Researcher: How can a nanobody cover exposed hydrophobic side chains while accommodating the lysines beside them? That is the problem at this largely helical site on a CRAL-TRIO domain-containing protein from a viral metagenome.

The target: MNGIIVDKNIMTIDIITLLNLRSNNISDNTIINHISSFLQSINVLIINIGKTLTISKIEKNLSFIKKIAIMFYSFQDLNIKSCKLINTPSSFSSIFKFVKPLLTKNALDVIEFEAAPKSECLF

The starting nanobody: EVQLVESGGGLVQPGGSLRLSCAASGRTLRDFTMGWFRQAPGQEREFVALISSSDDLTDYSDSAKGRFTISRDNAKNTVYLQMNSLKPEDTGVYFCAAAEDIWDLEIYWGQGTQVTVSS

Computed backbone of the complex, before any changes:
Amino acid sequence: MNGIIVDKNIMTIDIITLLNLRSNNISDNTIINHISSFLQSINVLIINIGKTLTISKIEKNLSFIKKIAIMFYSFQDLNIKSCKLINTPSSFSSIFKFVKPLLTKNALDVIEFEAAPKSECLF
Amino acid sequence: EVQLVESGGGLVQPGGSLRLSCAASGRTLRDFTMGWFRQAPGQEREFVALISSSDDLTDYSDSAKGRFTISRDNAKNTVYLQMNSLKPEDTGVYFCAAAEDIWDLEIYWGQGTQVTVSS
């Protein structure tokens, strides 16, 4: 599936590409089921946010973002040891900081940023 | 289902102070994480401050720390941003935001109030 790459134990998710699939009428469940099929086999999650992501785009897709979070929350005890967020624009960092108090401690403990200010994965 | 209205913006000189208010209607703010964001012309909206629904824990952007104070009055269903030692770079439209929980996540926004810091 475009926007999801699995190489051995590493999954890479391209957020903008997934949001474009939604705009092209790919169902949220199709995307979620595809990601879910790999969760037991991965240790590292890389989330490519995308520098063009805006607050408006986040808001328009908030229901899908919530479904992604619920999927990872359901697998909270999985083998995922590392969650890296890359290419994070200020819009994402601002929203993430605002919603951070709603996140679980387990999700916060595994997140790290690549070459950017501190921000954290939703899981 | 919740409506947010900001007020208290205006023109102020550098070093001055303003107090912004965000009045809510439709639902009580007691269970919401409340926050303030700002947007300068040509830039994306950025985080300024939050106050959590539990324990009234607060957090601030690096630029706001030590100068701005967020507070809430649940009896008045209102959130405040006290802004002191204002700088020209604080100029922008200030938006109130509300979010309740991750499982029913919805972010409600006000329409914004203009703050201008200029000589």

Modeller: All structures and binding outcomes here are computed predictions, not measurements. Numbering is sequential along each chain, not an antibody scheme. Initially, binder Thr33, Phe37, Phe47, Leu50, Ala97 and Ala99 surround target Phe98, while the CDR3 loop reaches target Leu62 and Lys66.

Researcher: Is binding preserved, improved or reduced by the binder mutations Leu50Phe and Ser52Pro?

Modeller: Greatly reduced, in the prediction. Binder Leu50 rests against target Phe98 and Pro101, and Ser52 grazes the latter. The mutant cannot be placed reliably, perhaps because the ring crowds the interface or proline distorts CDR2.

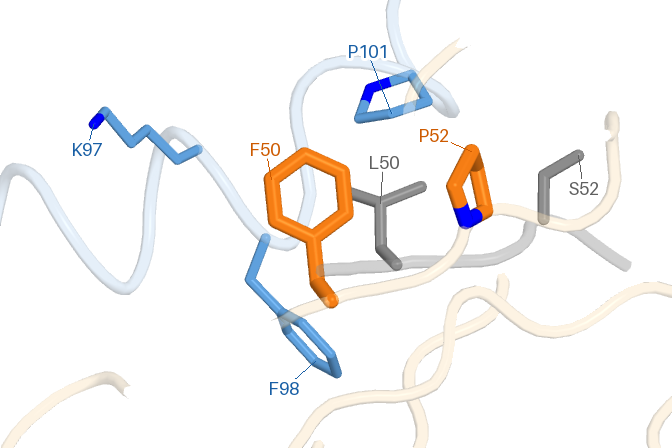
Leu50Phe and Ser52Pro, with old side chains gray, new ones orange, and target Lys97, Phe98 and Pro101 blue. Dashes in these pictures mark polar contacts in a single prediction; a bond that most other predictions lack is treated as absent in the text.

Researcher: Is Thr33Val with Ala99Phe, Glu100Phe and Ile102Leu an upgrade or a downgrade?

Modeller: A large predicted downgrade. Binder Thr33 and Ala99 originally meet target Phe98, and binder Ile102 meets target Leu103. No convincing complex emerges afterwards, and no single mutation can be blamed.

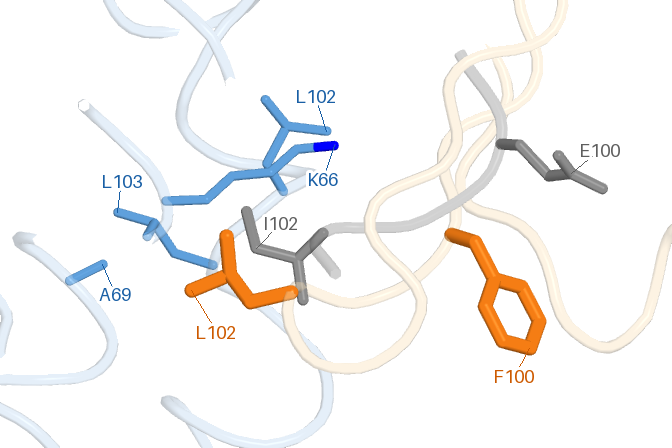
Ile102Leu and Glu100Phe with target Lys66, Ala69, Leu102 and Leu103.

Researcher: Does Gly35Met weaken or strengthen the association?

Modeller: It sharply weakens the modelled association. Binder Gly35 only brushes target Phe98, yet methionine leaves no dependable binding mode. There is probably no room for a long side chain.

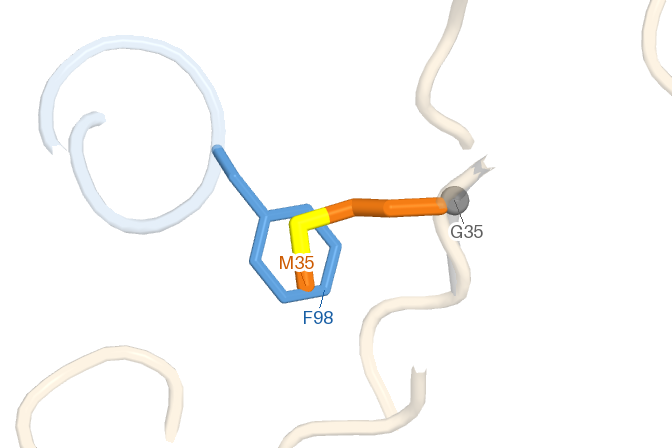
Gly35Met overlaid on the earlier pose, with target Phe98.

Researcher: What happens to binding with Ser53Lys, Ala99Val, Asp101Ser and Glu106Arg?

Modeller: Predicted binding improves, making this the baseline, the design that subsequent mutations build on. Binder Val99 keeps alanine's contact with target Phe98 and adds target Leu102; the other three positions make little or no contact before or after. Binder Glu44 gains target Ser91, while binder Arg45 leaves target Ile55. Valine's extra hydrophobic surface plausibly helps, but its effect is not isolated.

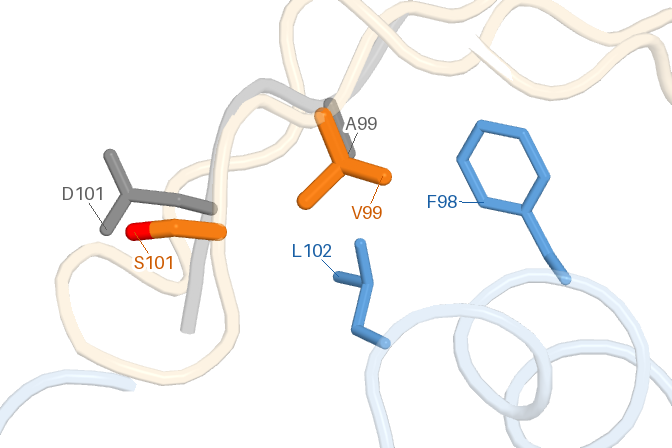
Ala99Val and Asp101Ser with target Phe98 and Leu102.

Researcher: How should we rate Ala97Val, Ser101Val, Ile102Tyr and Trp103Leu against that baseline?

Modeller: As a large computed downgrade. In the baseline, binder Ala97 touches target Phe98, while binder Trp103 meets target Ile70 and Tyr73 and makes a backbone hydrogen bond to target Lys66. The mutant has no reliable placement, so the cause is unresolved.

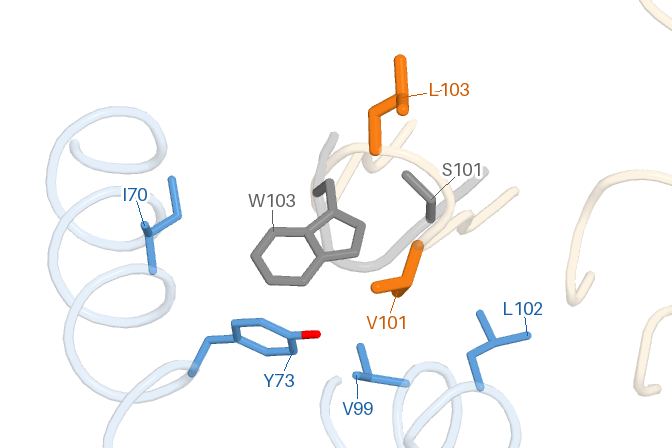
Ser101Val and Trp103Leu with target Ile70, Tyr73, Val99 and Leu102.

Researcher: Do Glu100Gln and Leu105Asn loosen or tighten binding?

Modeller: They are predicted to loosen it. Binder position 105 trades target Leu62 for Ser63, position 100 still skims target Leu102, and binder Arg45 regains target Ile55. These contacts alone do not settle why.

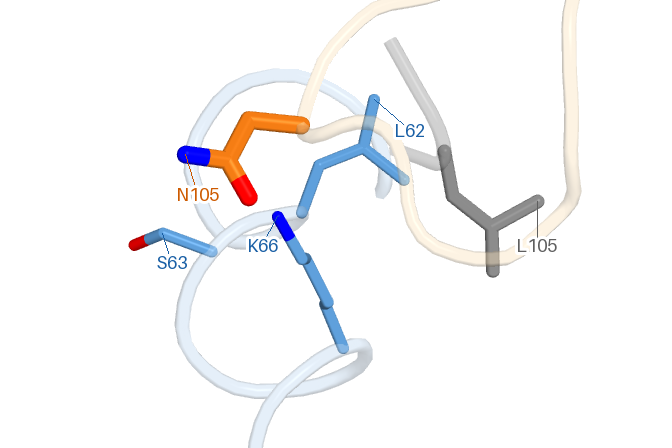
Leu105Asn with target Leu62, Ser63 and Lys66, the old binder overlaid on the new pose.

Researcher: Is binding preserved, improved or reduced with Glu100Gln alone?

Modeller: Predicted binding is preserved, and the baseline stays. Both acid and amide only graze target Leu102, suggesting that the charge matters little in this setting.

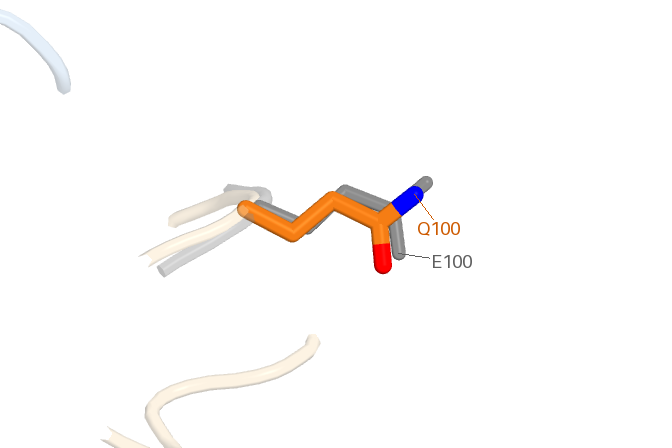
Glu100Gln, with no target residue close enough to draw.

Researcher: And is Leu105Asn alone a step up or down?

Modeller: A predicted step up, and the new baseline. Leucine's packing against target Leu62 gives way to a hydrogen bond with target Lys66, a natural partner for an amide oxygen. The nanobody shifts: its Phe37 leaves target Ser94 and Ile95 for Ile55, and its Phe47 gains target Ser91 and Ile95. Since the same mutation fares worse alongside Glu100Gln, their effects apparently do not simply add.

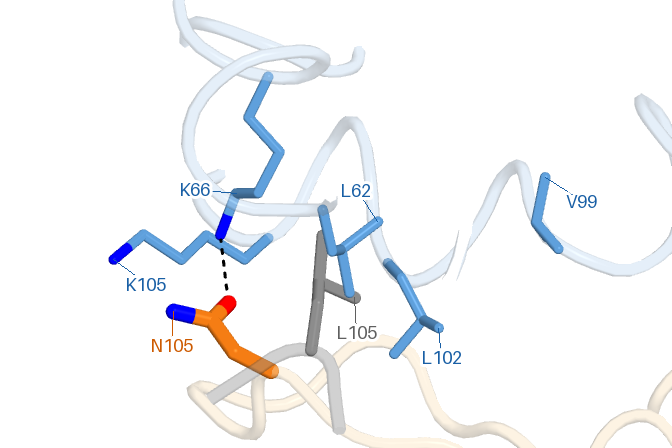
Leu105Asn with target Leu62, Lys66, Val99, Leu102 and Lys105.

Researcher: Do Leu50Ser and Ser101Arg strengthen or weaken the association?

Modeller: They greatly weaken it in the model. Binder position 50 goes from packing against target Ser94, Lys97 and Phe98 to brushing the last two. Binder position 101 loses target Pro101, and the nanobody moves. Serine may be too small and polar to replace leucine, though arginine could contribute.

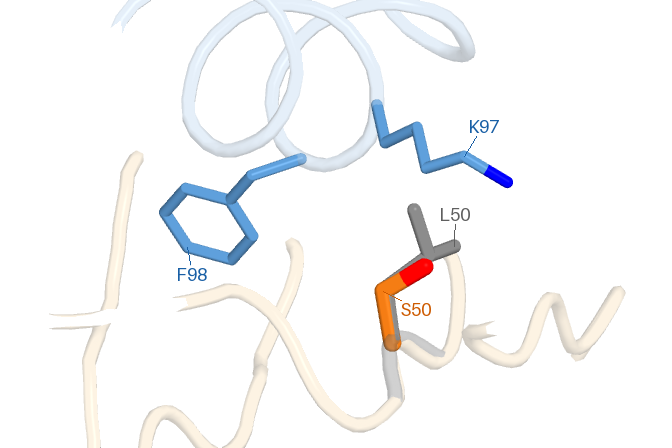
Leu50Ser with target Lys97 and Phe98, the old binder overlaid on the new pose.

Researcher: How does binding respond to Leu57Tyr, Val99Leu, Glu100Gln and Asn105Leu?

Modeller: It is predicted to fall steeply. Binder Tyr57 gains target Pro101, while binder Leu99 exchanges that proline for target Val99. Binder Leu105 returns to target Leu62, giving up the hydrogen bond to target Lys66, and the pose shifts. The new hydrophobic contacts apparently cannot offset the losses.

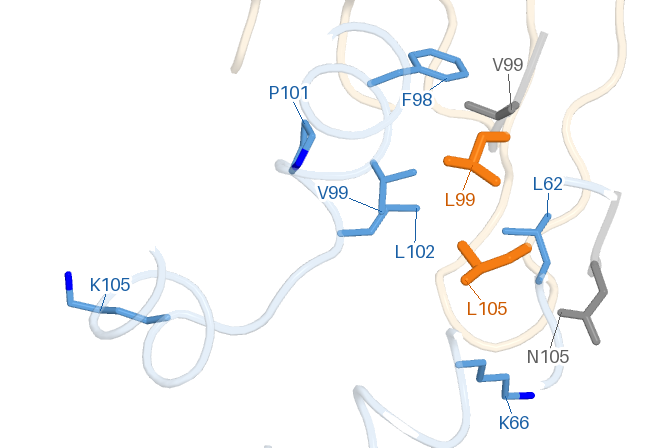
Val99Leu and Asn105Leu with target Leu62, Lys66, Phe98, Val99 and Pro101.

Researcher: Should Trp103His count as an upgrade or a downgrade?

Modeller: Essentially a lateral move in the prediction, so tryptophan stays. Binder Trp103 now lies against target Lys105, whereas histidine makes no lasting contact. That packing seems dispensable in this pose.

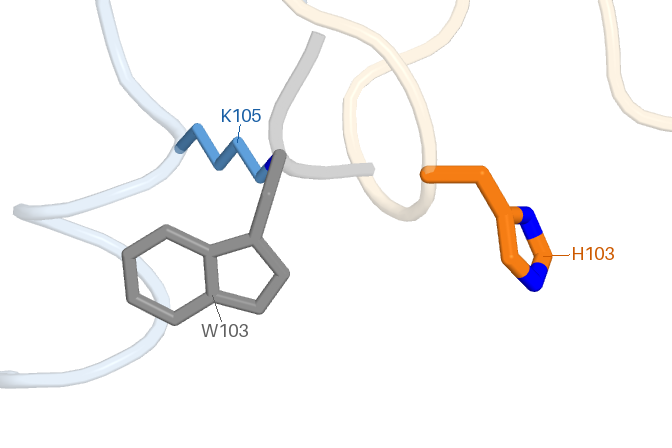
Trp103His with target Lys105, the old binder overlaid on the new pose.

Researcher: Do Gly35Pro and Ala98Val tighten or loosen the association?

Modeller: They loosen the computed association severely, leaving no trustworthy placement. Both original binder residues lightly touch target Phe98. Added bulk or proline's backbone constraint could disturb the surface that receives this ring.

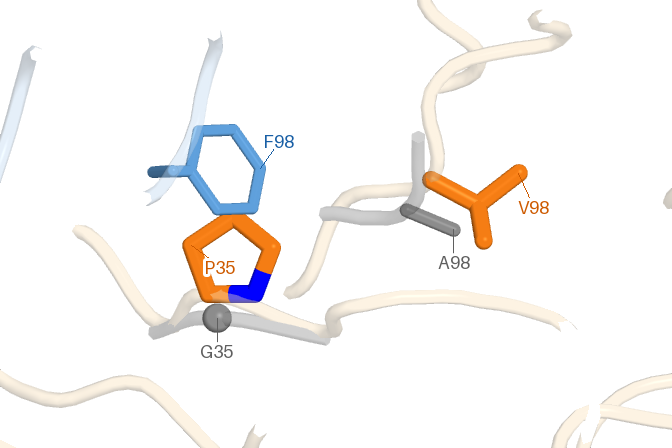
Gly35Pro and Ala98Val overlaid on the earlier pose, with target Phe98.

Researcher: Is binding preserved, improved or reduced following Ala97Val and Glu100Gln?

Modeller: Predicted binding is much reduced. Binder Val97 still meets target Phe98, but binder Ile107 loses that ring, binder Phe47 loses target Ser91, and position 100 stops grazing target Pro101. Valine may disrupt the fit, though glutamine's effect depends on context and cannot be dismissed.

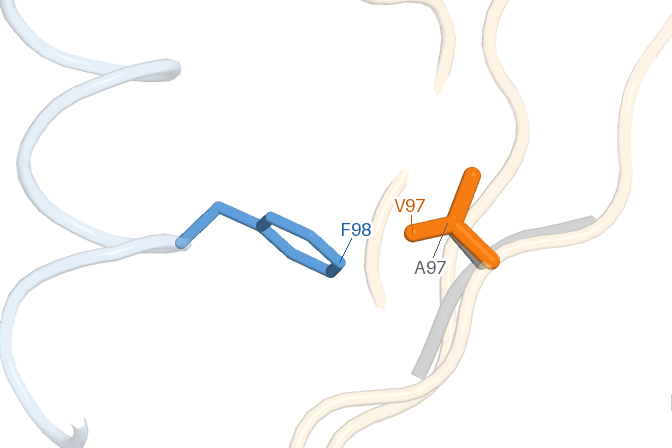
Ala97Val with target Phe98.

Researcher: Where does Ala97Val with Glu100Leu, Ser101Asp and Ile107Leu stand against the baseline?

Modeller: Far below it, as modelled. Binder Val97 and Leu107 both retain target Phe98, but Leu107 lacks isoleucine's contacts with target Ile55 and Glu59. Binder Asp101 loses target Pro101, binder Leu100 has no stable partner, and the pose shifts. Altered shape around the ring may be responsible.

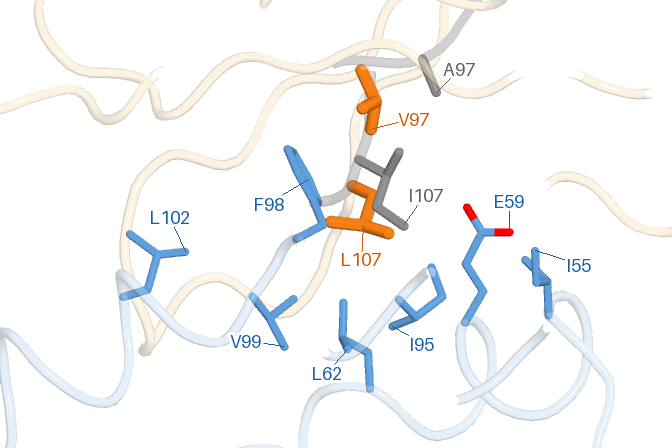
Ile107Leu and Ala97Val with target Ile55, Glu59, Leu62, Ile95 and Phe98.

Researcher: Do Leu50Lys and Asp104Leu weaken or strengthen binding?

Modeller: They are expected to weaken it greatly, with no credible complex. Binder Asp104 scarcely reaches target Leu102, whereas binder Leu50 sits against target Ser94, Lys97 and Phe98. A lysine there could repel target Lys97, although either mutation might do the damage.

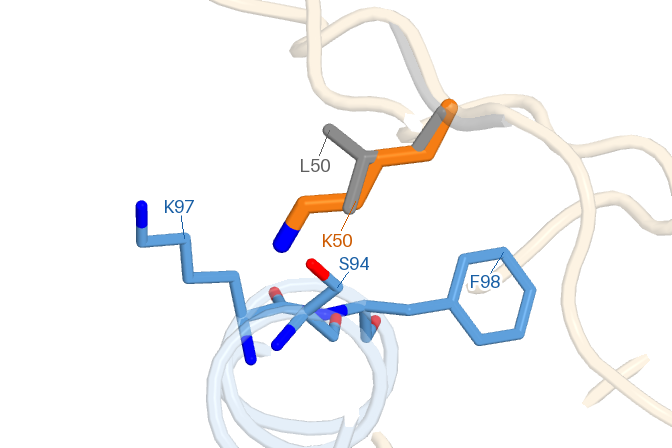
Leu50Lys overlaid on the earlier pose, with target Ser94, Lys97 and Phe98.

Researcher: What becomes of binding with Thr33Asn and Ile102Val?

Modeller: It improves in the prediction, and both join the baseline. Binder Asn33 keeps threonine's contact with target Phe98, adds target Pro101, and hydrogen-bonds to the backbone of target Lys97 and Phe98. Where binder Ile102 only skimmed target Lys105, valine lies along target Leu102 through Lys105, its backbone bonding to target Lys66 and the backbone of target Pro101. Binder Leu50 loses target Ser94. Either mutation could help by pairing polar groups as it packs.

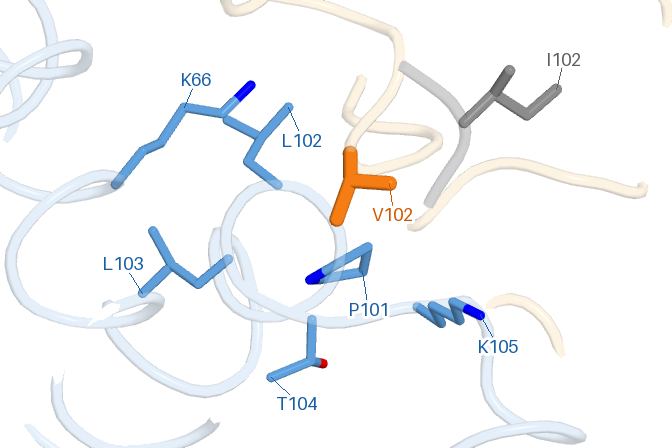
Ile102Val with target Lys66 and Pro101 through Lys105, the old binder overlaid on the new pose.

Researcher: Is Ile107Tyr an upgrade or a downgrade?

Modeller: A large predicted downgrade. Binder Ile107 fits among target Ile55, Glu59 and Phe98, while the mutant finds no reliable arrangement. Tyrosine's rigid ring is probably too large for that space.

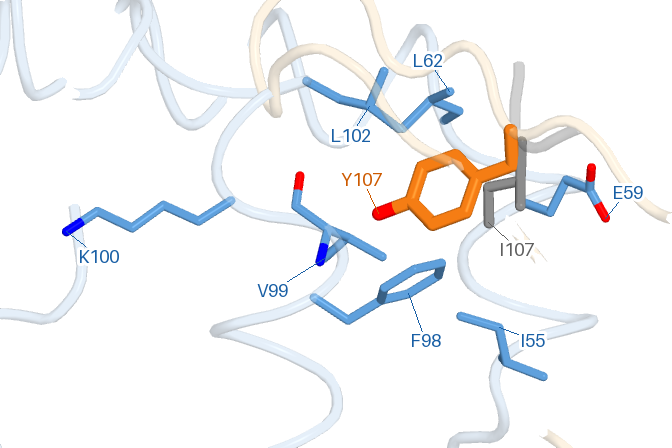
Ile107Tyr overlaid on the earlier pose, with target Ile55, Glu59, Leu62 and Phe98.

Researcher: Which design comes out best overall?

Modeller: The one carrying Thr33Asn, Ser53Lys, Ala99Val, Asp101Ser, Ile102Val, Leu105Asn and Glu106Arg. It is predicted to bind far better than the start, with a confidently modelled interface.

Its sequence: EVQLVESGGGLVQPGGSLRLSCAASGRTLRDFNMGWFRQAPGQEREFVALISKSDDLTDYSDSAKGRFTISRDNAKNTVYLQMNSLKPEDTGVYFCAAVESVWDNRIYWGQGTQVTVSS

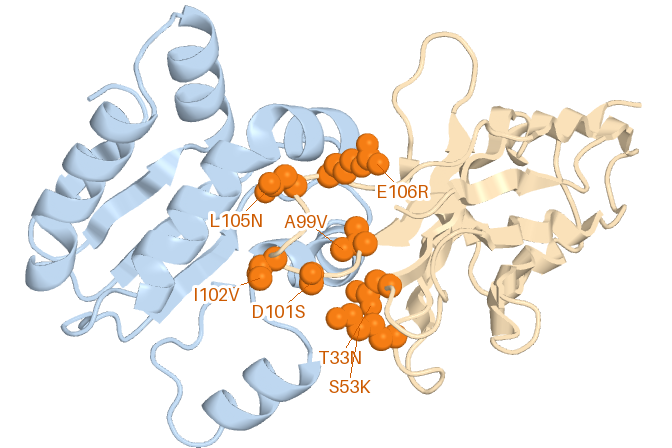
The whole final complex, with the target pale blue, the binder pale orange, and side chains that differ from the start as orange spheres.

Researcher: So what does this target want from a binder?

Modeller: The predictions favor a close, mostly hydrophobic fit around target Phe98: aromatic Phe37, aliphatic Leu50, Val99 and Ile107, and small Gly35 and Ala97 on the binder. Its aromatic Phe47 and Trp109 extend the cover to target Ile95 and Ile55, respectively.

Around that core, they favor polar partners: binder Asn33 for the target backbone, binder Asn105 for target Lys66, and binder Asp59 for target Ser94 and Lys97. A compact binder Val102 combines packing with backbone hydrogen bonds. Of the retained mutations, only Leu105Asn shows a predicted benefit in isolation.

They disfavor bulk at binder position 35 and tyrosine at 107. Mutants that replace binder Leu50 or enlarge Ala97 also fare badly, though always alongside other changes. Combinations need their own assessment, because even a mutation that looks neutral alone, like Glu100Gln, can reverse a predicted gain.